The target is a Pseudomonas protein containing a tetracycline repressor-like C-terminal domain, and the sequence used here may cover just one domain. Its site combines a hydrophobic patch on neighboring helices with an acidic loop.

Target sequence: MECSVRDRIRRLEVLPNAGMAITGFFAEVLNRTLTDPLHRGCLLVNSALEATAEDPDLRQAIATELETIRCFFRDRLLAFSKQSSGAVVIDGCQGANHLLSVLLGVRVLARVSPDPTCVTEAIEIALNNLGLPPLVHSNVH

Starting design, an 86-residue minibinder: DIYDLPDKYVRLKRLKRKQKRKRKGPKSKEDEEIDKMRKEISKKMGKAMKIYLEQPGAEEDEDFQKMMKNISEDIDEAMKRVKKLL

All structures and binding effects here are model predictions, so experiments might show something different.

The target's L43, L44, L58 and A61 form the patch, while its E50, E54 and D55 supply negative charge in and beside the loop. The binder meets these with its first and second helices. Each step makes substitutions in the best design so far.

## Step 1: Y9H/L53A

What happens when Y9H puts a smaller ring in the binder's first helix and L53A shortens a side chain in its second?

Prediction: The variant is far less likely to bind, by the model, and is dropped. Y9 lay against target D55 and hydrogen-bonded to it, while L53 rested on target L44 and E65. Smaller residues plausibly weaken both areas, but the variant cannot be placed reliably, so its contacts are unknown.

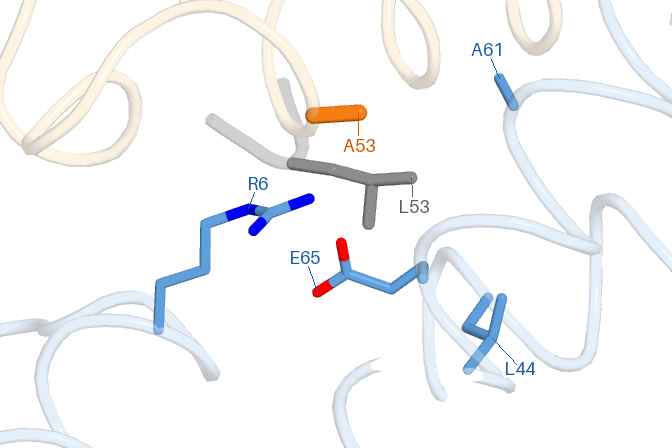
L53A near target L44, A61 and E65, with the old side chain gray, the new one orange and target residues blue. Only one of the repeated predictions is pictured each time, with dashes for its possible hydrogen bonds; the text follows the consensus of the predictions, so the two can differ.

## Step 2: Y9Q/K43A

How does the binder fare with Y9Q in the first helix and K43A in the second?

Prediction: By the model, binding becomes much less likely, so the starting design stays. No dependable bound arrangement emerges. K43 only grazed target D57, which makes the loss of Y9's ring and hydroxyl at target D55 the likelier cause, though neither substitution is tested alone.

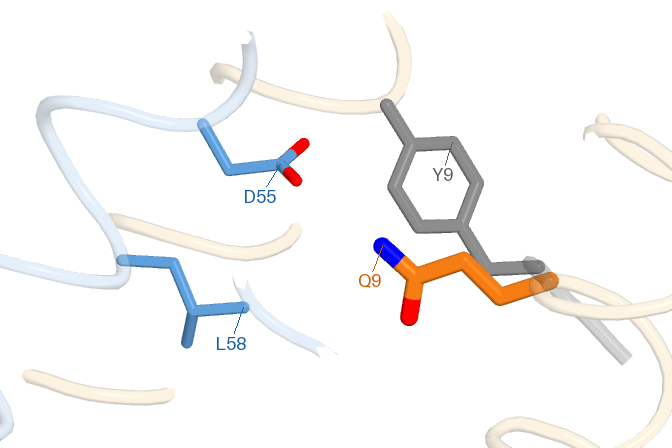
Y9Q beside target D55 and L58, with the variant laid onto the earlier design's pose.

## Step 3: K13V/M49A

What follows when K13V removes a charge from the first helix and M49A trims a side chain on the second?

Prediction: The model rates this design less likely to bind, and it is set aside. K13 formed a salt bridge with target D55 and hydrogen bonds to target T52 and the E50 backbone. M49 nestled against target L43, L58 and A61. Valine lacks lysine's amine and alanine fills little space, so either could matter, but the new placement is uncertain.

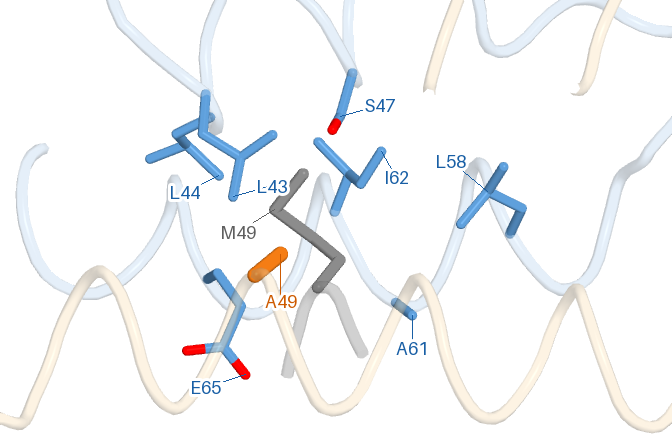
M49A among target residues including L43, L58 and A61.

## Step 4: K43E/L53M

On the second helix, what do the charge reversal K43E and the more flexible side chain of L53M do?

Prediction: Binding is about as likely as before, by the model, and neither is kept. M53 retains leucine's contacts with target L44 and E65, touches V5, and uses its backbone to hydrogen-bond to target S4 and R6. E43, however, sits against the similarly charged target D57. Gains and costs may cancel.

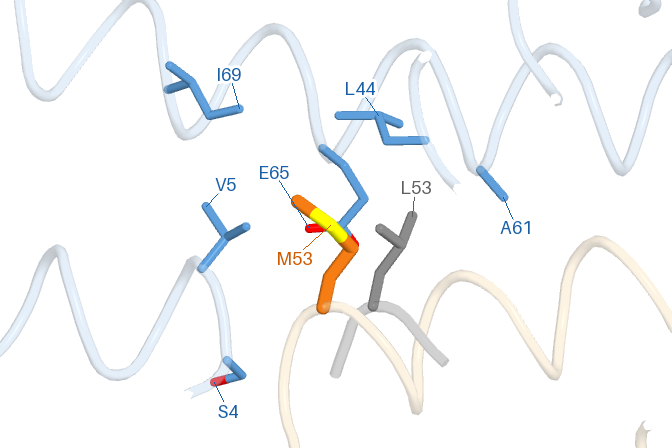
L53M with target S4, V5, L44 and E65.

## Step 5: Y9H/S42I

What if Y9H is paired with S42I, which puts a branched hydrocarbon on the second helix?

Prediction: This pair leaves the design far less likely to bind in the model and is discarded. Y9 and S42 both hydrogen-bonded to target D55. Isoleucine's side chain cannot do so, and histidine has less reach than tyrosine. Lost support for D55 is a reasonable inference, although there is no trustworthy pose to confirm it.

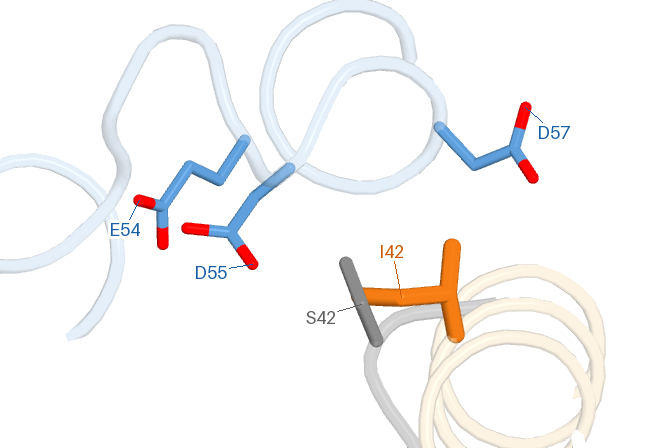
S42I near target E54, D55 and D57, with the variant laid onto the earlier design's pose.

## Step 6: Q55K/P56G

How do Q55K and P56G, in the loop after the second helix, affect the design?

Prediction: It is more likely to bind, by the model, and becomes the best design so far. Q55 had no consistent partner and P56 brushed target D7. Now K55 lightly meets target S4, and G56 skims target E2, C3 and S4. Glycine may let the loop settle, and lysine may suit the acidic surroundings, but such faint contacts do not establish the cause.

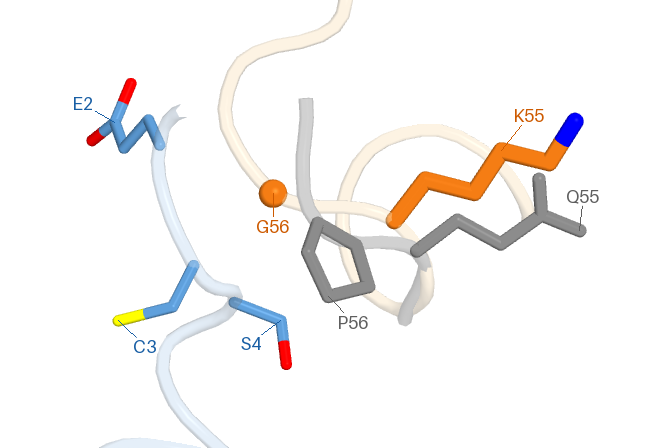
Q55K/P56G near target E2, C3 and S4, with the old binder laid onto the new pose.

## Step 7: D1S/P6R

What comes of D1S at the binder's N-terminus together with P6R in its first helix?

Prediction: The model finds binding more likely, and both carry forward. Neither residue at position 1 holds a steady contact. P6 lay on target L43 and N46, whereas the arginine lies on L43 and S47, and binder R17 gains a salt bridge to target E54. Removing proline may steady the helix, and both substitutions make the binder more positive near an acidic site.

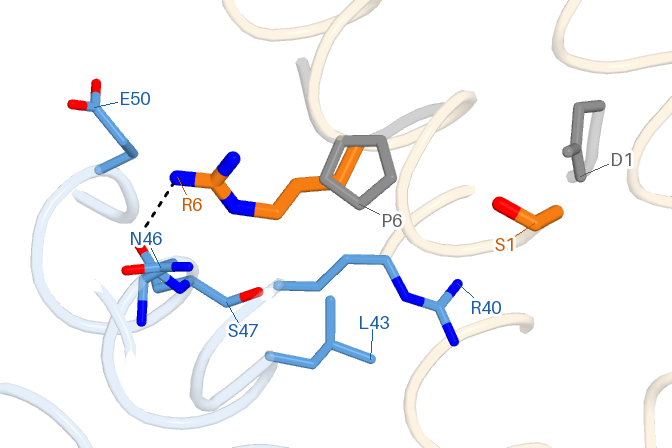
D1S/P6R with target R40, L43, N46 and S47, the old binder laid onto the new pose.

## Step 8: K13R/R14P

What is the effect of changing adjacent first-helix residues with K13R/R14P?

Prediction: Binding is far less likely, by the model, and the pair is rejected. R13 preserves lysine's bonds to target D55 and the E50 backbone. P14 loses arginine's salt bridge to target E50, and binder R17 and R38 lose contacts with target E54. Proline is the stronger suspect, since it also lacks the backbone NH that a helix relies on.

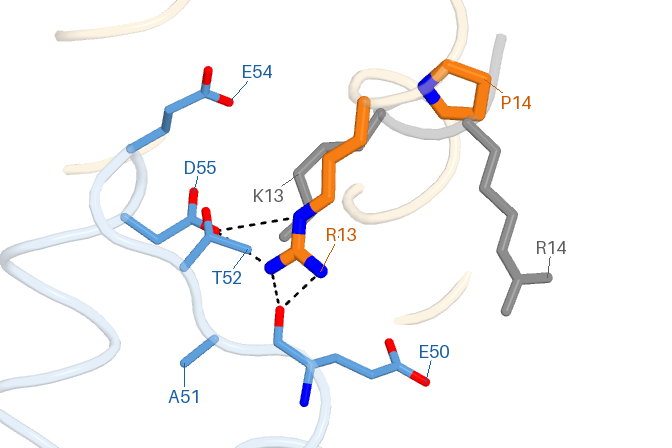
K13R/R14P facing target E50, E54 and D55.

## Step 9: Y52R/L53Y

How does the second helix respond when Y52R removes a ring and L53Y adds one next door?

Prediction: The design comes out much less likely to bind in the model and is not kept. Y52 covered target L43, while R52 instead forms a salt bridge with target E2. Y53 still meets target L44 and E65, as leucine did. Uncovering L43 may cost more than the salt bridge returns, though the new tyrosine's hydroxyl could also fit poorly.

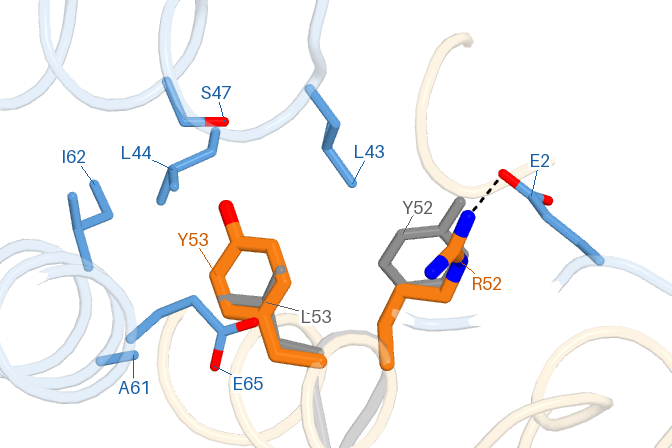
Y52R/L53Y with target E2, L43, L44 and E65.

## Step 10: S1D/G46M

What happens when S1D restores the original N-terminus and G46M adds a side chain to the second helix?

Prediction: By the model, the result is far less likely to bind, and it is dropped. S1 had no regular partner, while G46 lay just within reach of target D57, L58 and A61. The variant has no reliable pose. Since earlier designs accommodated D1, methionine probably crowds a spot where the helices approach closely.

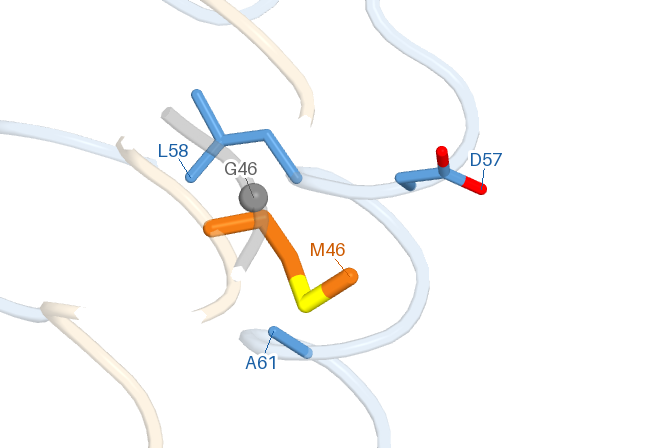
G46M opposite target D57, L58 and A61.

## Step 11: K13N/R38K

What do shorter polar side chains do, with K13N on the first helix and R38K on the second?

Prediction: They make binding less likely, by the model, and are left behind. N13 only grazes target D55, giving up lysine's salt bridge and its bond to the target E50 backbone. K38 keeps a salt bridge to target E54 but loses arginine's hold on that residue's backbone and on D55. Both appear to loosen the grip on the acidic loop.

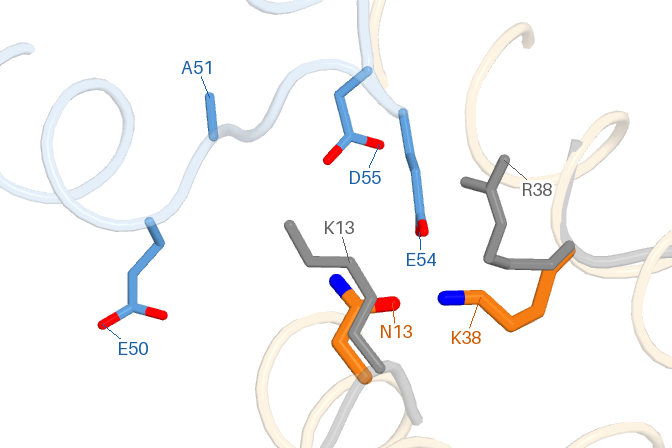
K13N/R38K beside target E50, E54 and D55.

## Step 12: V10Q/K43L

What if V10Q makes a first-helix position polar while K43L makes a second-helix position hydrophobic?

Prediction: The modelled likelihood of binding is essentially unchanged, and the best design so far stays. Q10 rests on target E50 as valine did, and L43 leans on target D57, which lysine only brushed. Binder R6 loses its contact with target S47. Both substituted positions seem fairly tolerant.

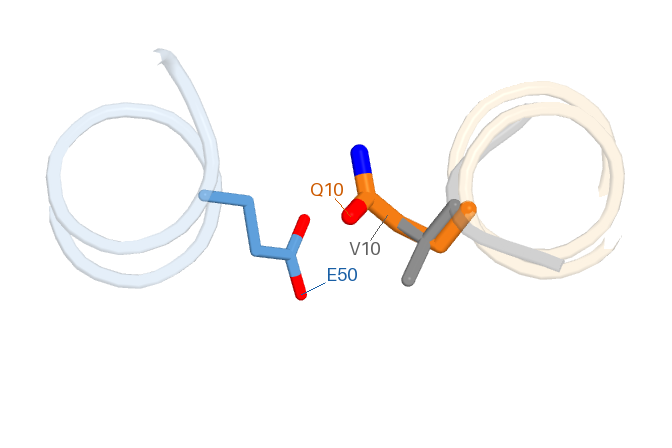
V10Q against target E50.

## Step 13: I2A/G56R

How does the design fare with I2A at the start of the first helix and G56R in the loop?

Prediction: It is far less likely to bind, according to the model, and is discarded. I2 touched target L43, a contact alanine does not maintain. The backbone of G56 hydrogen-bonded to target D7, whereas R56 brings positive charge close to target R10. Lost packing and repulsion may both contribute.

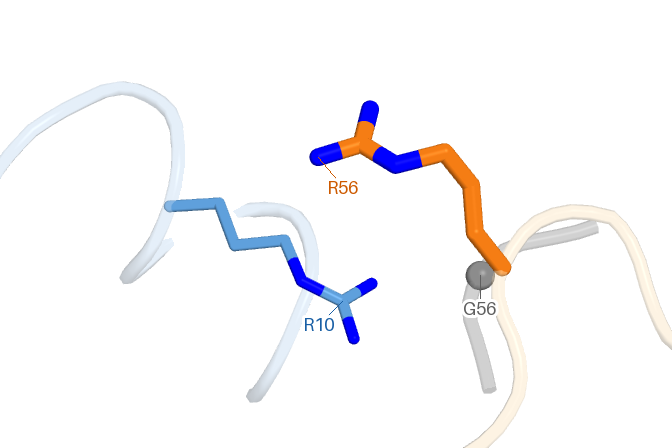
G56R near target R10, with the old binder laid onto the new pose.

## Step 14: R6F/L53F

What results from placing a phenylalanine on each of these helices with R6F/L53F?

Prediction: Binding is more likely, by the model, making this the best design so far. F6 keeps arginine's contacts with target L43 and S47 and adds N46 and E50. In the preceding design L53 rested only on target E65, while F53 also reaches L44, A61 and I62. Binder G57 gains a backbone hydrogen bond with target E2. The rings' broader packing seems to outweigh losses such as binder R17's salt bridge to target E54, though neither ring can be credited alone.

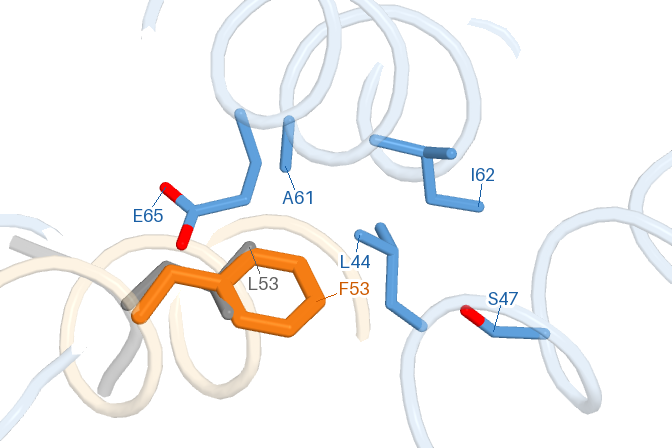
L53F among target L44, A61, I62 and E65.

## Step 15: S1D/A58G

What does S1D do at the N-terminus when combined with A58G in the loop?

Prediction: The model sees binding as about equally likely, so neither is adopted. Unlike serine, D1 forms a salt bridge with target R40. Position 58 has no lasting contact either way, but binder G57 loses its bond to target E2. These changes may offset each other or simply matter little.

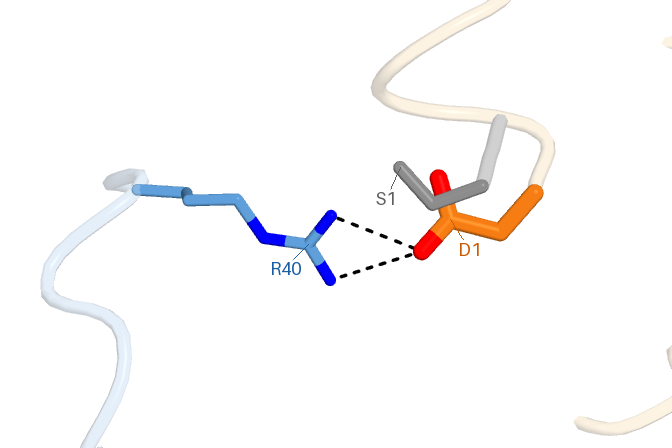
S1D beside target R40.

## Step 16: K47N/G57L

What follows from K47N on the second helix and G57L in the loop?

Prediction: The design is about as likely to bind as before, by the model, and is not carried forward. Neither K47 nor N47 engages the target. L57 trades glycine's backbone hydrogen bond with target E2 for contact with target M1, apparently an even exchange.

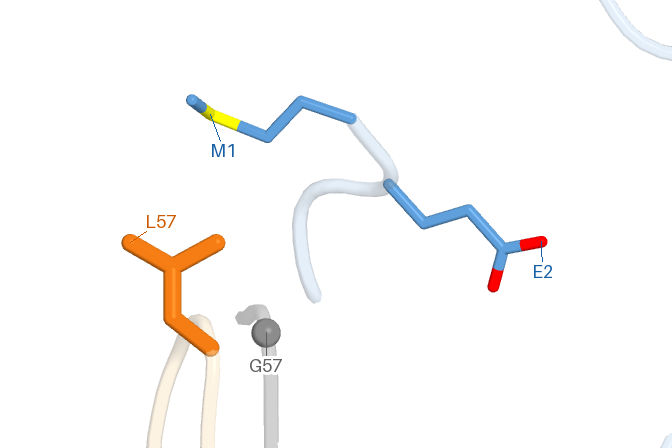
G57L near target M1 and E2.

## Step 17: K13W/E60Q

What happens when K13W puts a large ring on the first helix and E60Q neutralizes a loop residue?

Prediction: By the model, binding is much less likely, and the pair is rejected. W13 lies against target E54 and D55 but lacks lysine's bonds to D55 and the E50 backbone. Binder R38 also loses its bonds to target D55 and the E54 backbone. Position 60 gives up only a faint touch on target M1, so the disrupted polar network is the likelier cause.

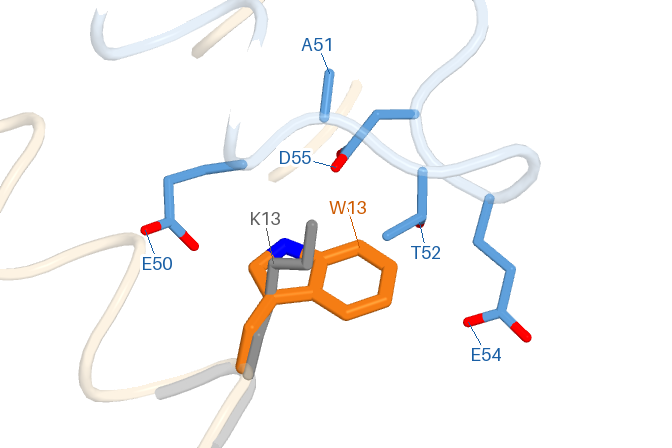
K13W with target E50, T52, E54 and D55.

## Step 18: M49V/E60D

How do two shorter side chains fare, M49V on the second helix and E60D in the loop?

Prediction: The likelihood of binding stays about level in the model, and neither is kept. V49 retains methionine's contact with target L58 but not L43, and D60 no longer brushes target M1. Meanwhile binder F6 reaches target L58 and binder Y3 meets target C42, which may compensate.

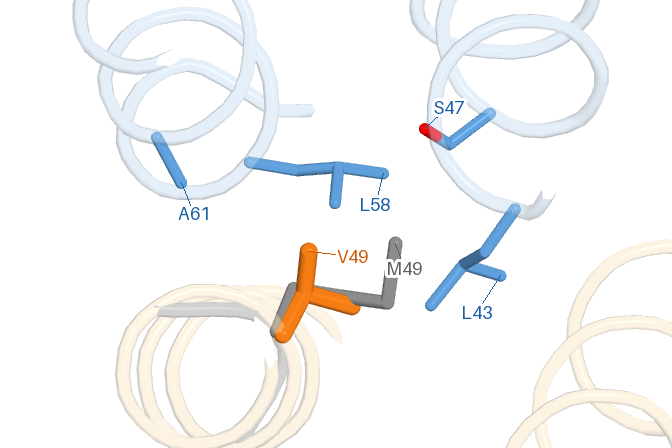
M49V near target L43, S47, L58 and A61.

## The resulting design

The best design overall comes from step 14 and carries D1S/P6F/L53F/Q55K/P56G. By the model, it is far more likely to bind than the starting design, and its interface is predicted with confidence.

Final sequence: SIYDLFDKYVRLKRLKRKQKRKRKGPKSKEDEEIDKMRKEISKKMGKAMKIYFEKGGAEEDEDFQKMMKNISEDIDEAMKRVKKLL

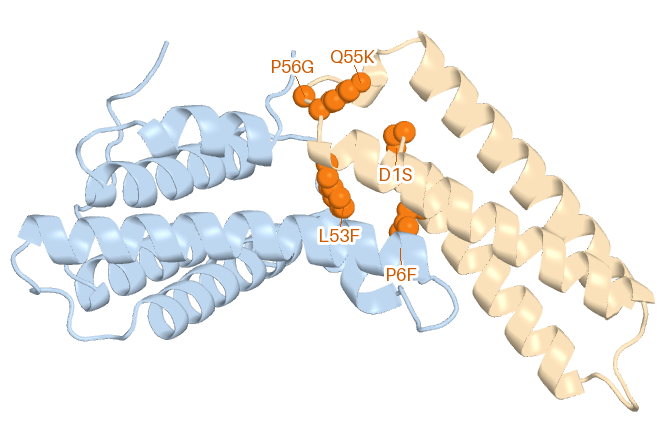
The whole final complex, with the target pale blue, the binder pale orange and side chains that differ from the start as orange spheres.

## What this target wants

Around the target's E50, E54 and D55, the predictions favor hydrogen-bond donors at binder positions 9 and 42 and long, positive side chains at 13, 14 and 38. On the hydrophobic patch, they favor binder I2, Y3, F6 and Y52 around target L43, a hydrophobic residue at 49 against target L58, and F53 against target L44, A61 and I62. They also favor the binder loop carrying K55 and G56, while positions 1, 10, 43, 47, 57 and 58 appear more forgiving.

Because substitutions came in pairs, individual liabilities are inferred. The predictions argue against removing the partners of target D55, uncovering target L43, or giving the binder proline at 14, bulk at 46 or a positive side chain at 56.